Engineer: A lone phenylalanine stands out in this largely polar site on an ArsR family transcriptional regulator from Leptospira.

The target sequence is: MAAQKLDIKKTHLDSTIRGLKAVAHPDRLKILLHLSKKEHSVGELVDALGISQSAASQHLSKMKEAGYLGSKKVSNQVFYSIKDAKFKAFAKSLLQIFSR

The starting antibody Fv is: VH: EVQLVQSGAEVKKPGESLKISCKGSGYNFTEGWIGWVRQMPGKGLEWMGIIDPKDLVERYSPSFQGQVTISADKSISTAYLQWSSLKASDTAMYYCARLLIETEDNVLDDYWGQGTLVTVSS VL: QSVLTQPPSVSGAPGQRVTISCTGSSSNFGPDQEVHWYQQLPGTAPKLLIYGNNKRHSGVPDRFSGSKSGTSASLAITGLQSEDEADYYCQSLYSSLDADVFGGGTKLTVL

Backbone model:
């Protein structure tokens, strides 16, 4: 019995790899975990992670560009949240799979 | 029409507790965040803190952390500002406001209550 | 002292142009920080005029305009009218405080 070759389009593979790279960082995984619980300001994430504000902003921008995050301005503060339930489920699965 | 109606003026003595209210109408109360602003007599404006009525999570300006309690009851579309023990220095006008919210697709306009004057004196 | 500095007062005659400044530091009011402007008429609640440096709030006449460059922001009022007599506040986020802050306020007098 011959093995069946999978037909995977190059553009889907490339976009999937970009999506995975957007969270392939310890701080960005921590951000995803915090945001799975509630939305946060940049300052709240800086405090929670113990990183600089510029590093937090760069991580958040990268994750937003990849489609994981939405943002809104409330008064003069920017709050980030996970864009939809699929990304919350993905974060939970990653932690469950690799915690052992 | 959108309205925020605050409770009436209060005259209190030091050490007394107080809870003032801000009732929203004309919009879905859970879609707008509420902030509280203090204005001491003859002075400028000071942000005290904010609350999201959807999840009831409050956040305080550092100067007001531990000094007041911000809360809401979404079943009656009302936010609250509360002191457990008033000081004479709490004499001020207190405003509530629905905060401006900008997303990529939408802008939710701000609206302000009329203010609640709180006077604390012996 | 407020971390955002505004002149205590400005004045102008009807029909003139006035500007109100709002300045901070490079650490607290840099290029990535936005400014909002509020008007407070005597005995009333504040009213948002300008948000996001230069966007007019709904119903605000186009004779009100805002700008921000570096650590300095400005509210300009052209065609000054007697009803413009009020206190004006700038507001921004100060990252070192992780909180929104108001400037000290500017009293505008129409002569």
């Amino acid at each position: 019995m011959a093995a069946q070759k999978l037909d995977i389009k190059k553009t889907h593979l490339d976009s999937t790899i970009r999506g995975l790279k957007a969270v392939a960082h310890p701080d960005r995984l921590k951000i995803l975990l915090h945001l799975s619980k509630k939305e946060h300001s940049v300052g709240e994430l800086v405090d929670a992670l113990g990183i600089s504000q510029s590093a937090a902003s760069q991580h958040l921008s990268k994750m937003k560009e990849a489609g994981y995050l939405g943002s809104k301005k409330v008064s003069n503060q920017v709050f980030y949240s996970i864009k939809d339930a699929k990304f919350k489920a993905f974060a939970k699965s990653l932690l469950q799979i690799f915690s052992r | 029409e959108v309205q925020l109606v605050q409770s009436g003026a209060e005259v209190k003595k030091p050490g007394e507790s107080l809870k003032i209210s801000c009732k929203g109408s004309g919009y879905n109360f859970t879609e707008g965040w509420i902030g509280w602003v203090r204005q001491m007599p003859g002075k400028g404006l000071e942000w005290m803190g904010i609350i999201d009525p959807k999840d009831l999570v409050e956040r305080y300006s550092p100067s007001f952390q531990g000094q007041v309690t911000i809360s809401a009851d979404k079943s009656i579309s009302t936010a609250y500002l509360q002191w457990s023990s008033l000081k004479a220095s709490d004499t001020a006008m207190y405003y509530c406001a629905r905060l401006l919210i900008e997303t990529e697709d939408n802008v939710l306009d701000d609206y302000w209550g009329q203010g609640t004057l709180v006077t604390v004196s012996s | 002292q407020s971390v955002l500095t505004q002149p205590p007062s400005v004045s102008g005659a009807p029909g003139q142009r006035v500007t109100i400044s709002c300045t901070g530091s490079s650490s607290n009011f840099g290029p990535d920080q936005e400014v909002h402007w509020y008007q407070q008429l005597p005995g009333t609640a504040p009213k948002l005029l300008i948000y996001g440096n230069n966007k007019r709030h709904s119903g605000v006449p186009d004779r009100f305009s805002g700008s921000k460059s570096g650590t300095s922001a400005s509210l300009a009022i052209t065609g000054l009218q007697s009803e413009d007599e009020a206190d004006y506040y700038c507001q921004s986020l100060y990252s070192s405080l992780d909180a929104d802050v108001f400037g000290g306020g500017t009293k505008l007098t129409v002569l």

HC and LC mark the binder's heavy and light chains, each numbered sequentially. How does it sit?

Analyst: Nothing here is measured at the bench; structures and outcomes alike are computed. The heavy chain lies against the target's strand residues K72, V74 and F79, while the light chain meets the target's loop at S75 and N76.

Engineer: The first candidate combines HC R59Y and HC I101F. What happens?

Analyst: A large predicted loss. HC R59 forms a salt bridge with target E44 and rests against target F79, while HC I101 covers target K72 and V74. The candidate cannot be placed reliably, so lost charge and added bulk are only possible causes.

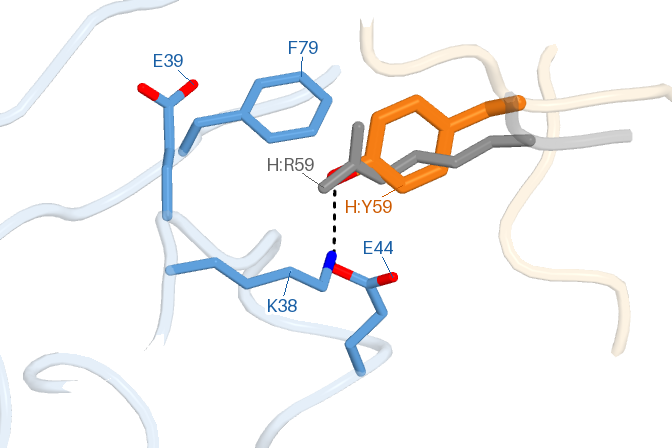
HC R59Y is shown near target K38, E39, E44 and F79, with the old side chain gray, the new one orange and target residues blue. These views use one predicted model apiece and draw its polar contacts as dashes; the description keeps to bonds found in a majority of the models.

Engineer: What about HC P53I with LC S95V?

Analyst: The modelled interaction gets stronger, and this becomes the running best. HC 53 has no consistent target contact with either side chain, and LC 95 only grazes target Q53 before and after. The contacts don't explain the gain.

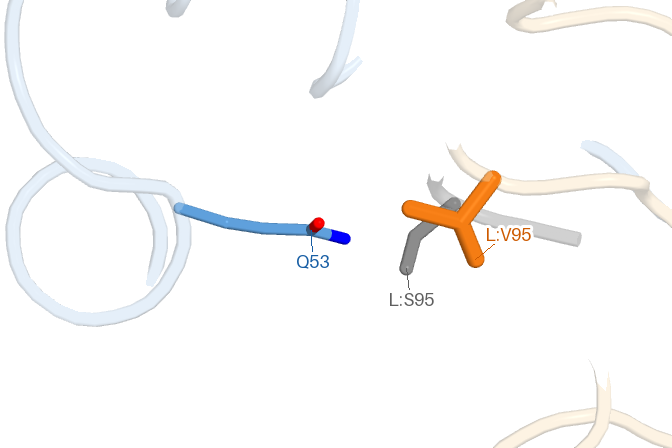
LC S95V is shown beside target Q53.

Engineer: How do LC E34I and LC A99V fare?

Analyst: They are predicted to impair binding. LC E34 pairs with target K73, whereas isoleucine merely brushes target K73 and N76. LC L93 also loses its packing, and LC 99 stays off the target. The missing salt bridge is a plausible cause, though neither swap is isolated.

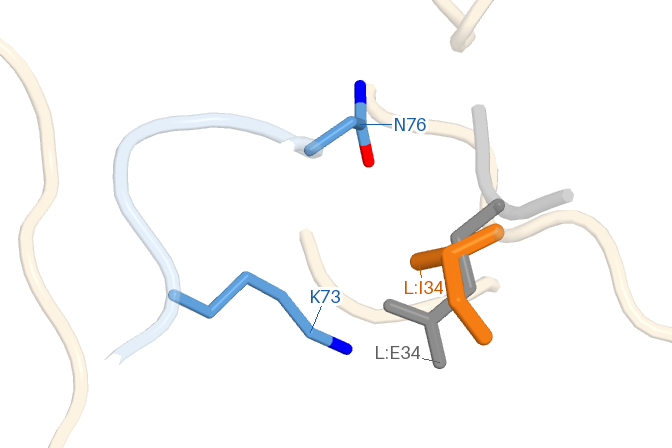
LC E34I is shown with target K73 and N76.

Engineer: And HC T103S, LC L93Y and LC D100T together?

Analyst: The modelled interaction gets much weaker. In the running best, HC T103 skims target K72, LC L93 lies against target N76 and Q77, and LC D100 hydrogen-bonds to target S75. No dependable arrangement emerges for the candidate, leaving the damaging change unidentified.

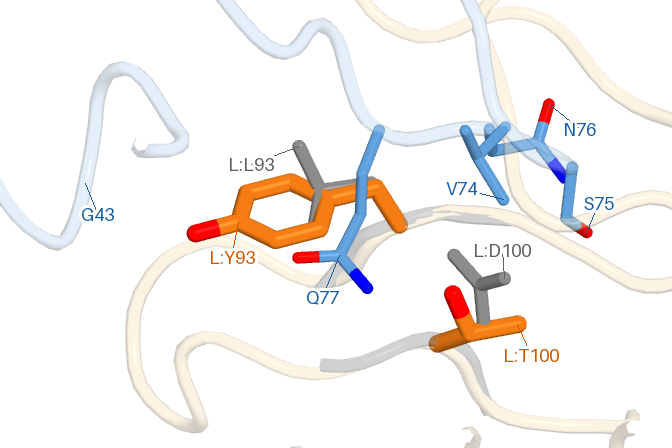
LC L93Y and LC D100T are laid onto the earlier pose, near target V74, S75, N76 and Q77.

Engineer: What comes of HC W33L with HC L100H?

Analyst: Predicted binding falls sharply. The broad ring of HC W33 spans target E39, K72, V74 and F79, a surface that leucine probably cannot cover. HC L100 makes a backbone hydrogen bond with target S75, which histidine could keep in principle, but the new pose is too uncertain to tell.

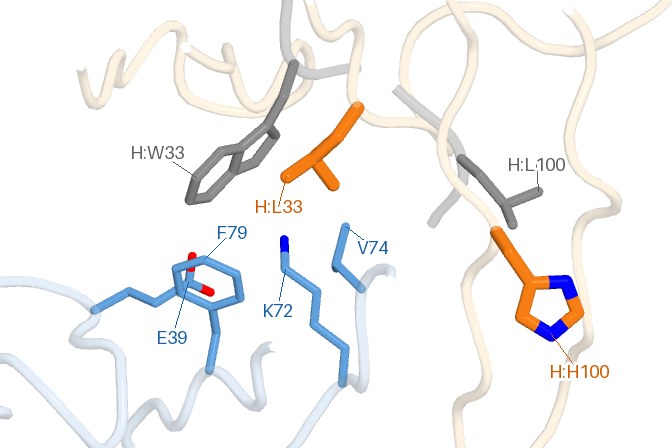
HC W33L and HC L100H appear with target E39, K72, V74 and F79.

Engineer: Suppose the swaps are HC D52R, HC D55N and LC H36Y.

Analyst: That brings a large predicted loss, with no trustworthy pose. Both aspartates sit near target E39, so removing their negative charge looks helpful on paper. However, LC H36 fits against target S75 and N76 and hydrogen-bonds to the serine's backbone. Tyrosine may crowd that loop, or the long arginine may not fit.

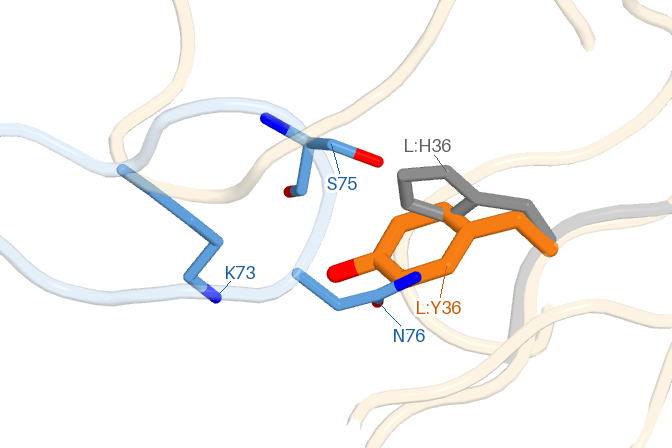
LC H36Y is overlaid on the earlier pose beside target K73, S75 and N76.

Engineer: Where do HC R59T and LC L93H lead?

Analyst: To a weaker modelled interaction. LC H93 adds a hydrogen bond to target Q77, but HC T59 keeps none of arginine's contacts, including the salt bridge to target E44. HC W33 and HC I101 also slip off target K72. Threonine seems to lack the reach and charge this spot favors.

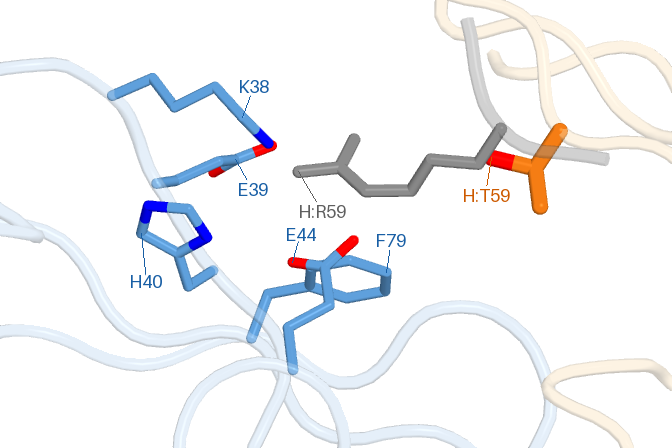
HC R59T is shown with target K38, E39, H40, E44 and F79.

Engineer: What about LC L93F and LC D98H?

Analyst: The pair is predicted to impair binding. LC F93 touches target N76 and Q77, as leucine does, and LC H98 replaces a like-charge approach to target D47 with a hydrogen bond. Nearby, LC H36 and LC Q91 gain bonds to target N76, while LC D100 loses its bond to target S75. These mixed changes give no clear explanation.

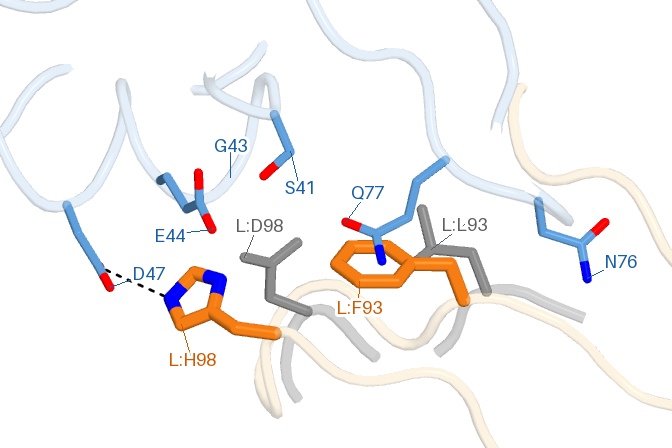
LC D98H and LC L93F appear near target G43, D47, N76 and Q77.

Engineer: And LC D98H with LC Y94D instead?

Analyst: A predicted gain, so both swaps join the running best. LC H98 again bonds to target D47, LC D100 picks up a bond to the backbone of target N76, and LC 94 has no lasting contact either way. Since both candidates share the histidine, the difference lies in keeping LC L93, adding LC D94, or both.

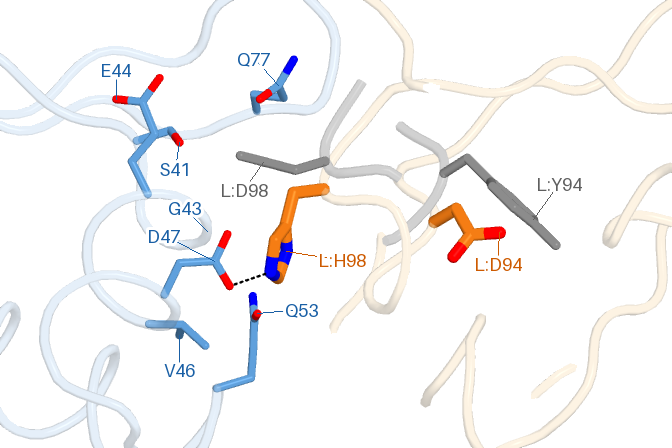
LC D98H and LC Y94D appear near target G43, D47, Q53 and Q77.

Engineer: How does LC E34W do alongside LC L93Y?

Analyst: The modelled interaction weakens greatly. LC W34 spreads over target K73, N76, Q77 and V78, and LC Y93 touches target N76 as well as Q77. Yet the salt bridge to target K73 disappears, and LC D100 lets go of target S75 and N76. Extra aromatic surface apparently fails to repay those polar contacts.

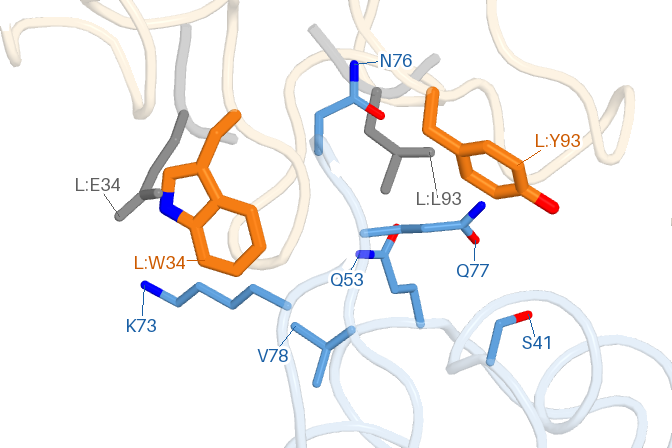
LC E34W and LC L93Y are shown with target K73, N76, Q77 and V78.

Engineer: What do HC L108D and LC H98D do?

Analyst: They give a predicted loss. LC 98 trades its hydrogen bond with target D47 for a negative charge close to that acid. HC 108 makes no regular target contact, although a new charge there could unsettle its own loop. Either swap might be responsible.

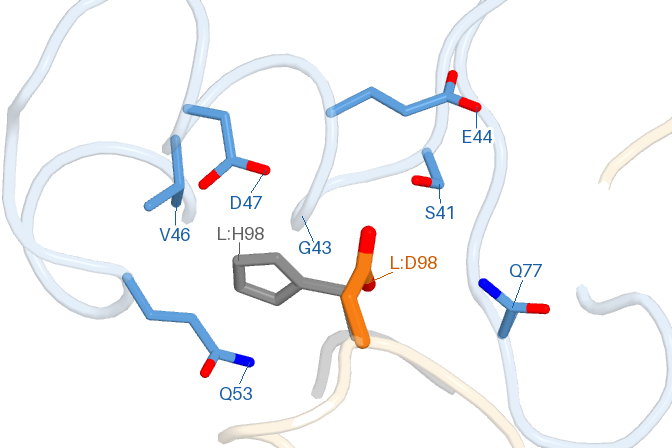
LC H98D is shown near target S41, G43, E44 and D47.

Engineer: Take HC I50W, HC L99Y and HC L100V.

Analyst: These are predicted to impair binding severely. Beforehand, HC I50 just reaches target Q77, HC L99 rests on target V74, and HC L100 pairs its backbone with that of target S75. Two larger rings could overfill this region, but the candidate has no reliable placement to confirm that.

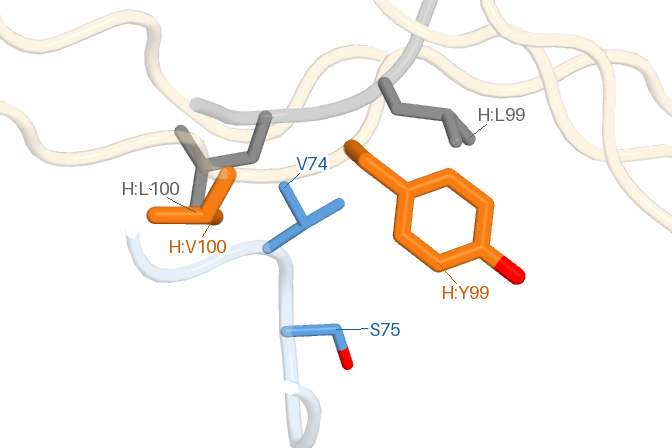
HC L100V and HC L99Y appear beside target V74 and S75.

Engineer: What about HC R59S with HC L99V?

Analyst: The predicted loss is large. HC S59 gives up the contacts with target E44 and F79, and the shorter HC V99 only grazes target V74. HC W33 also loses target K72, and LC D100 loses target N76. Each candidate replacing HC R59 so far fares worse, which suggests arginine matters, though it never changes alone.

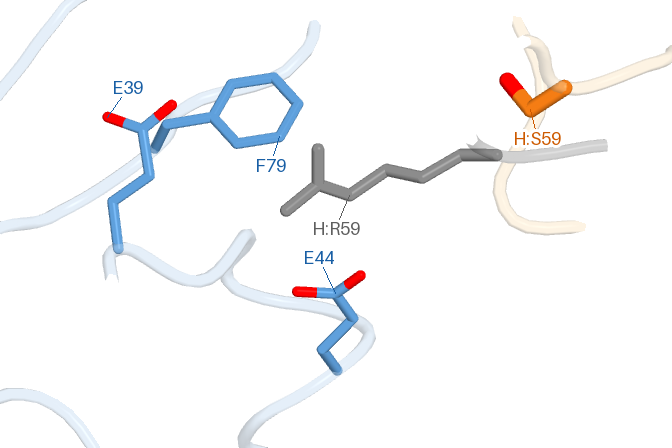
HC R59S is shown with target E39, E44 and F79.

Engineer: How about LC V95I, LC H98D and LC D100L?

Analyst: They are predicted to improve binding, and all three carry forward. LC I95 keeps valine's contact with target Q53. LC L100 packs against target S75 and N76 in place of aspartate's hydrogen bonds, and LC D98 now bonds to target S41 and Q77 instead of D47. LC H98D also features in an earlier loss, so its value may depend on its neighbors.

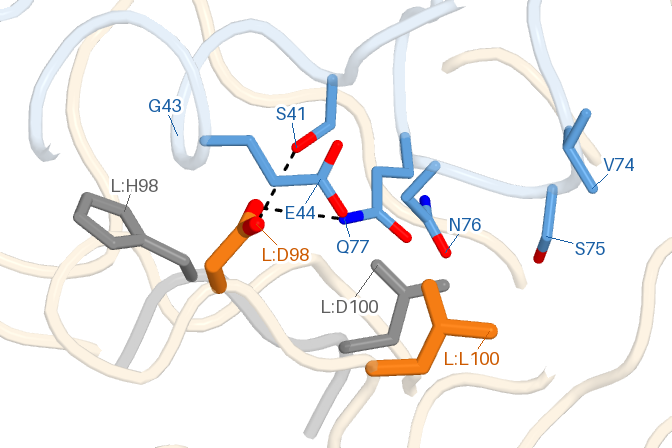
LC H98D and LC D100L appear with target S41, G43, S75, N76 and Q77.

Engineer: What follows from LC H36T and LC Q91Y?

Analyst: A much weaker modelled interaction. LC T36 retains a hydrogen bond to target N76 but loses histidine's packing against the loop. LC Y91 bonds only to target S75, whereas glutamine also reaches target N76. The original pair probably matches the loop's shape and polar groups more closely.

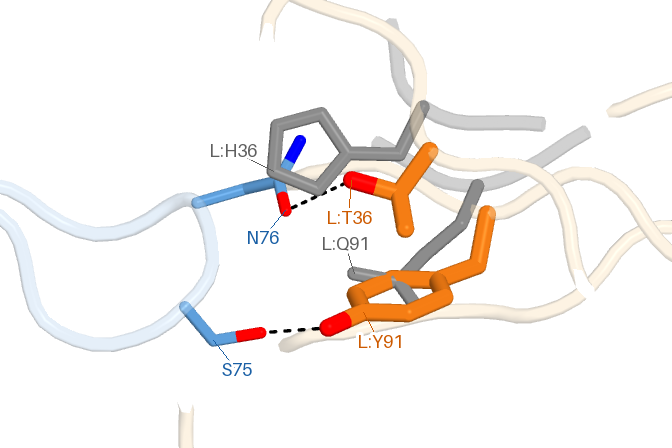
LC Q91Y and LC H36T are shown beside target S75 and N76.

Engineer: And HC V57Q, HC I101W and HC E104Y?

Analyst: Predicted binding drops steeply, and the pose becomes uncertain. HC V57 has only a glancing contact with target K38, but HC I101 sits on target K72 and V74, and HC E104 forms a salt bridge with target K64. Tyrosine cannot supply that charge, and tryptophan may be too bulky for isoleucine's place.

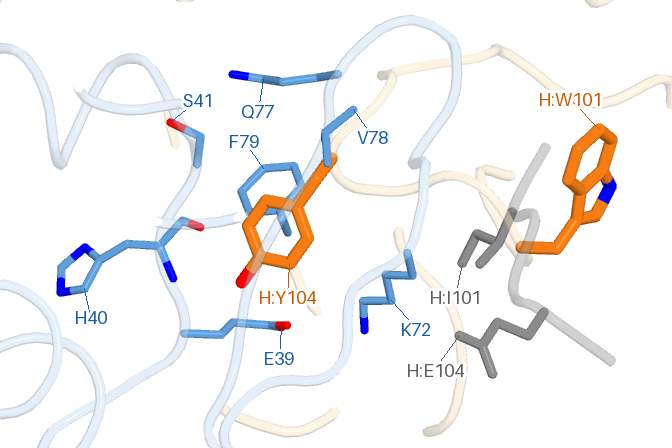
HC I101W and HC E104Y are laid onto the earlier pose, with target E39, K72, Q77 and F79.

Engineer: What is the result of HC D52H with LC D98Y?

Analyst: A large predicted loss. HC H52 turns a like-charge approach to target E39 into a hydrogen bond, but LC Y98 forfeits the bonds to target S41 and Q77. HC W33 also comes off target K72, and HC I101 off target V74. Those losses seem to outweigh one attractive new bond.

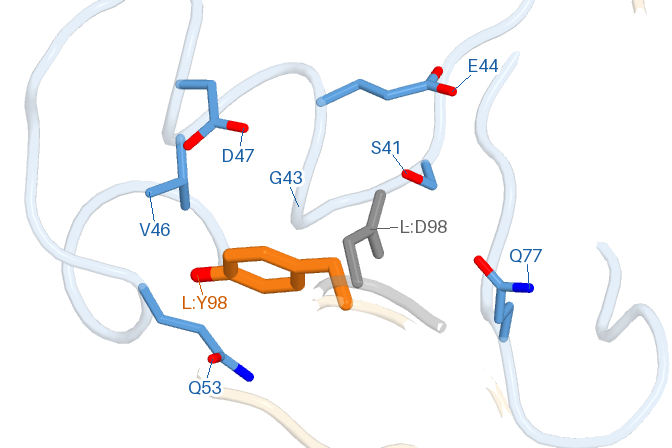
LC D98Y is shown near target S41, G43, E44 and Q77.

Engineer: Which design comes out best overall?

Analyst: The one carrying HC P53I, LC Y94D, LC S95I and LC D100L relative to the start. Its predicted binding is far better than the starting design's, with moderate confidence in the modelled interface.

Its sequence is: VH: EVQLVQSGAEVKKPGESLKISCKGSGYNFTEGWIGWVRQMPGKGLEWMGIIDIKDLVERYSPSFQGQVTISADKSISTAYLQWSSLKASDTAMYYCARLLIETEDNVLDDYWGQGTLVTVSS VL: QSVLTQPPSVSGAPGQRVTISCTGSSSNFGPDQEVHWYQQLPGTAPKLLIYGNNKRHSGVPDRFSGSKSGTSASLAITGLQSEDEADYYCQSLDISLDALVFGGGTKLTVL

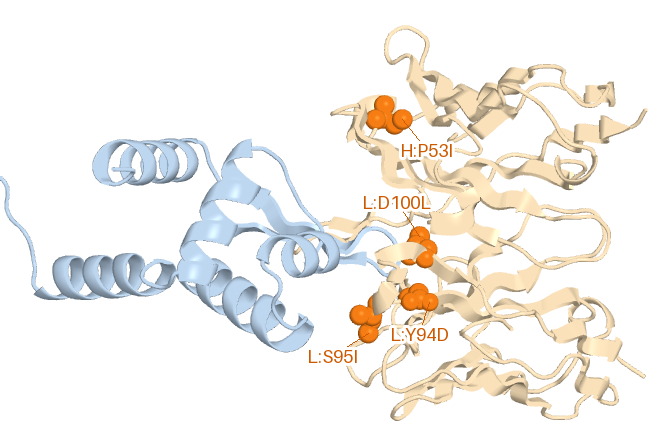
The whole final complex has the target in pale blue, the binder in pale orange and side chains differing from the start as orange spheres.

Engineer: So what does this target want from a binder?

Analyst: The predictions favor hydrophobic cover for target K72, V74 and F79, supplied by tryptophan at HC 33, leucine at HC 99 and isoleucine at HC 101. Backbone bonds from HC L100 and HC E102 align that loop with target S75 and K73. Around this patch they favor opposite charges: HC R59 for target E44, HC E104 for target K64 and LC E34 for target K73.

At target S75, N76 and Q77, they favor hydrogen bonding from LC H36 and LC Q91, flanked by leucines at LC 93 and LC 100. At LC 98, aspartate or histidine can serve as a hydrogen-bond partner, depending on context.

Because the swaps come in groups, these preferences are inferences. The predictions weigh against breaking the salt bridges, shrinking HC W33, or putting aromatic rings in place of HC L99, HC I101 or LC L93.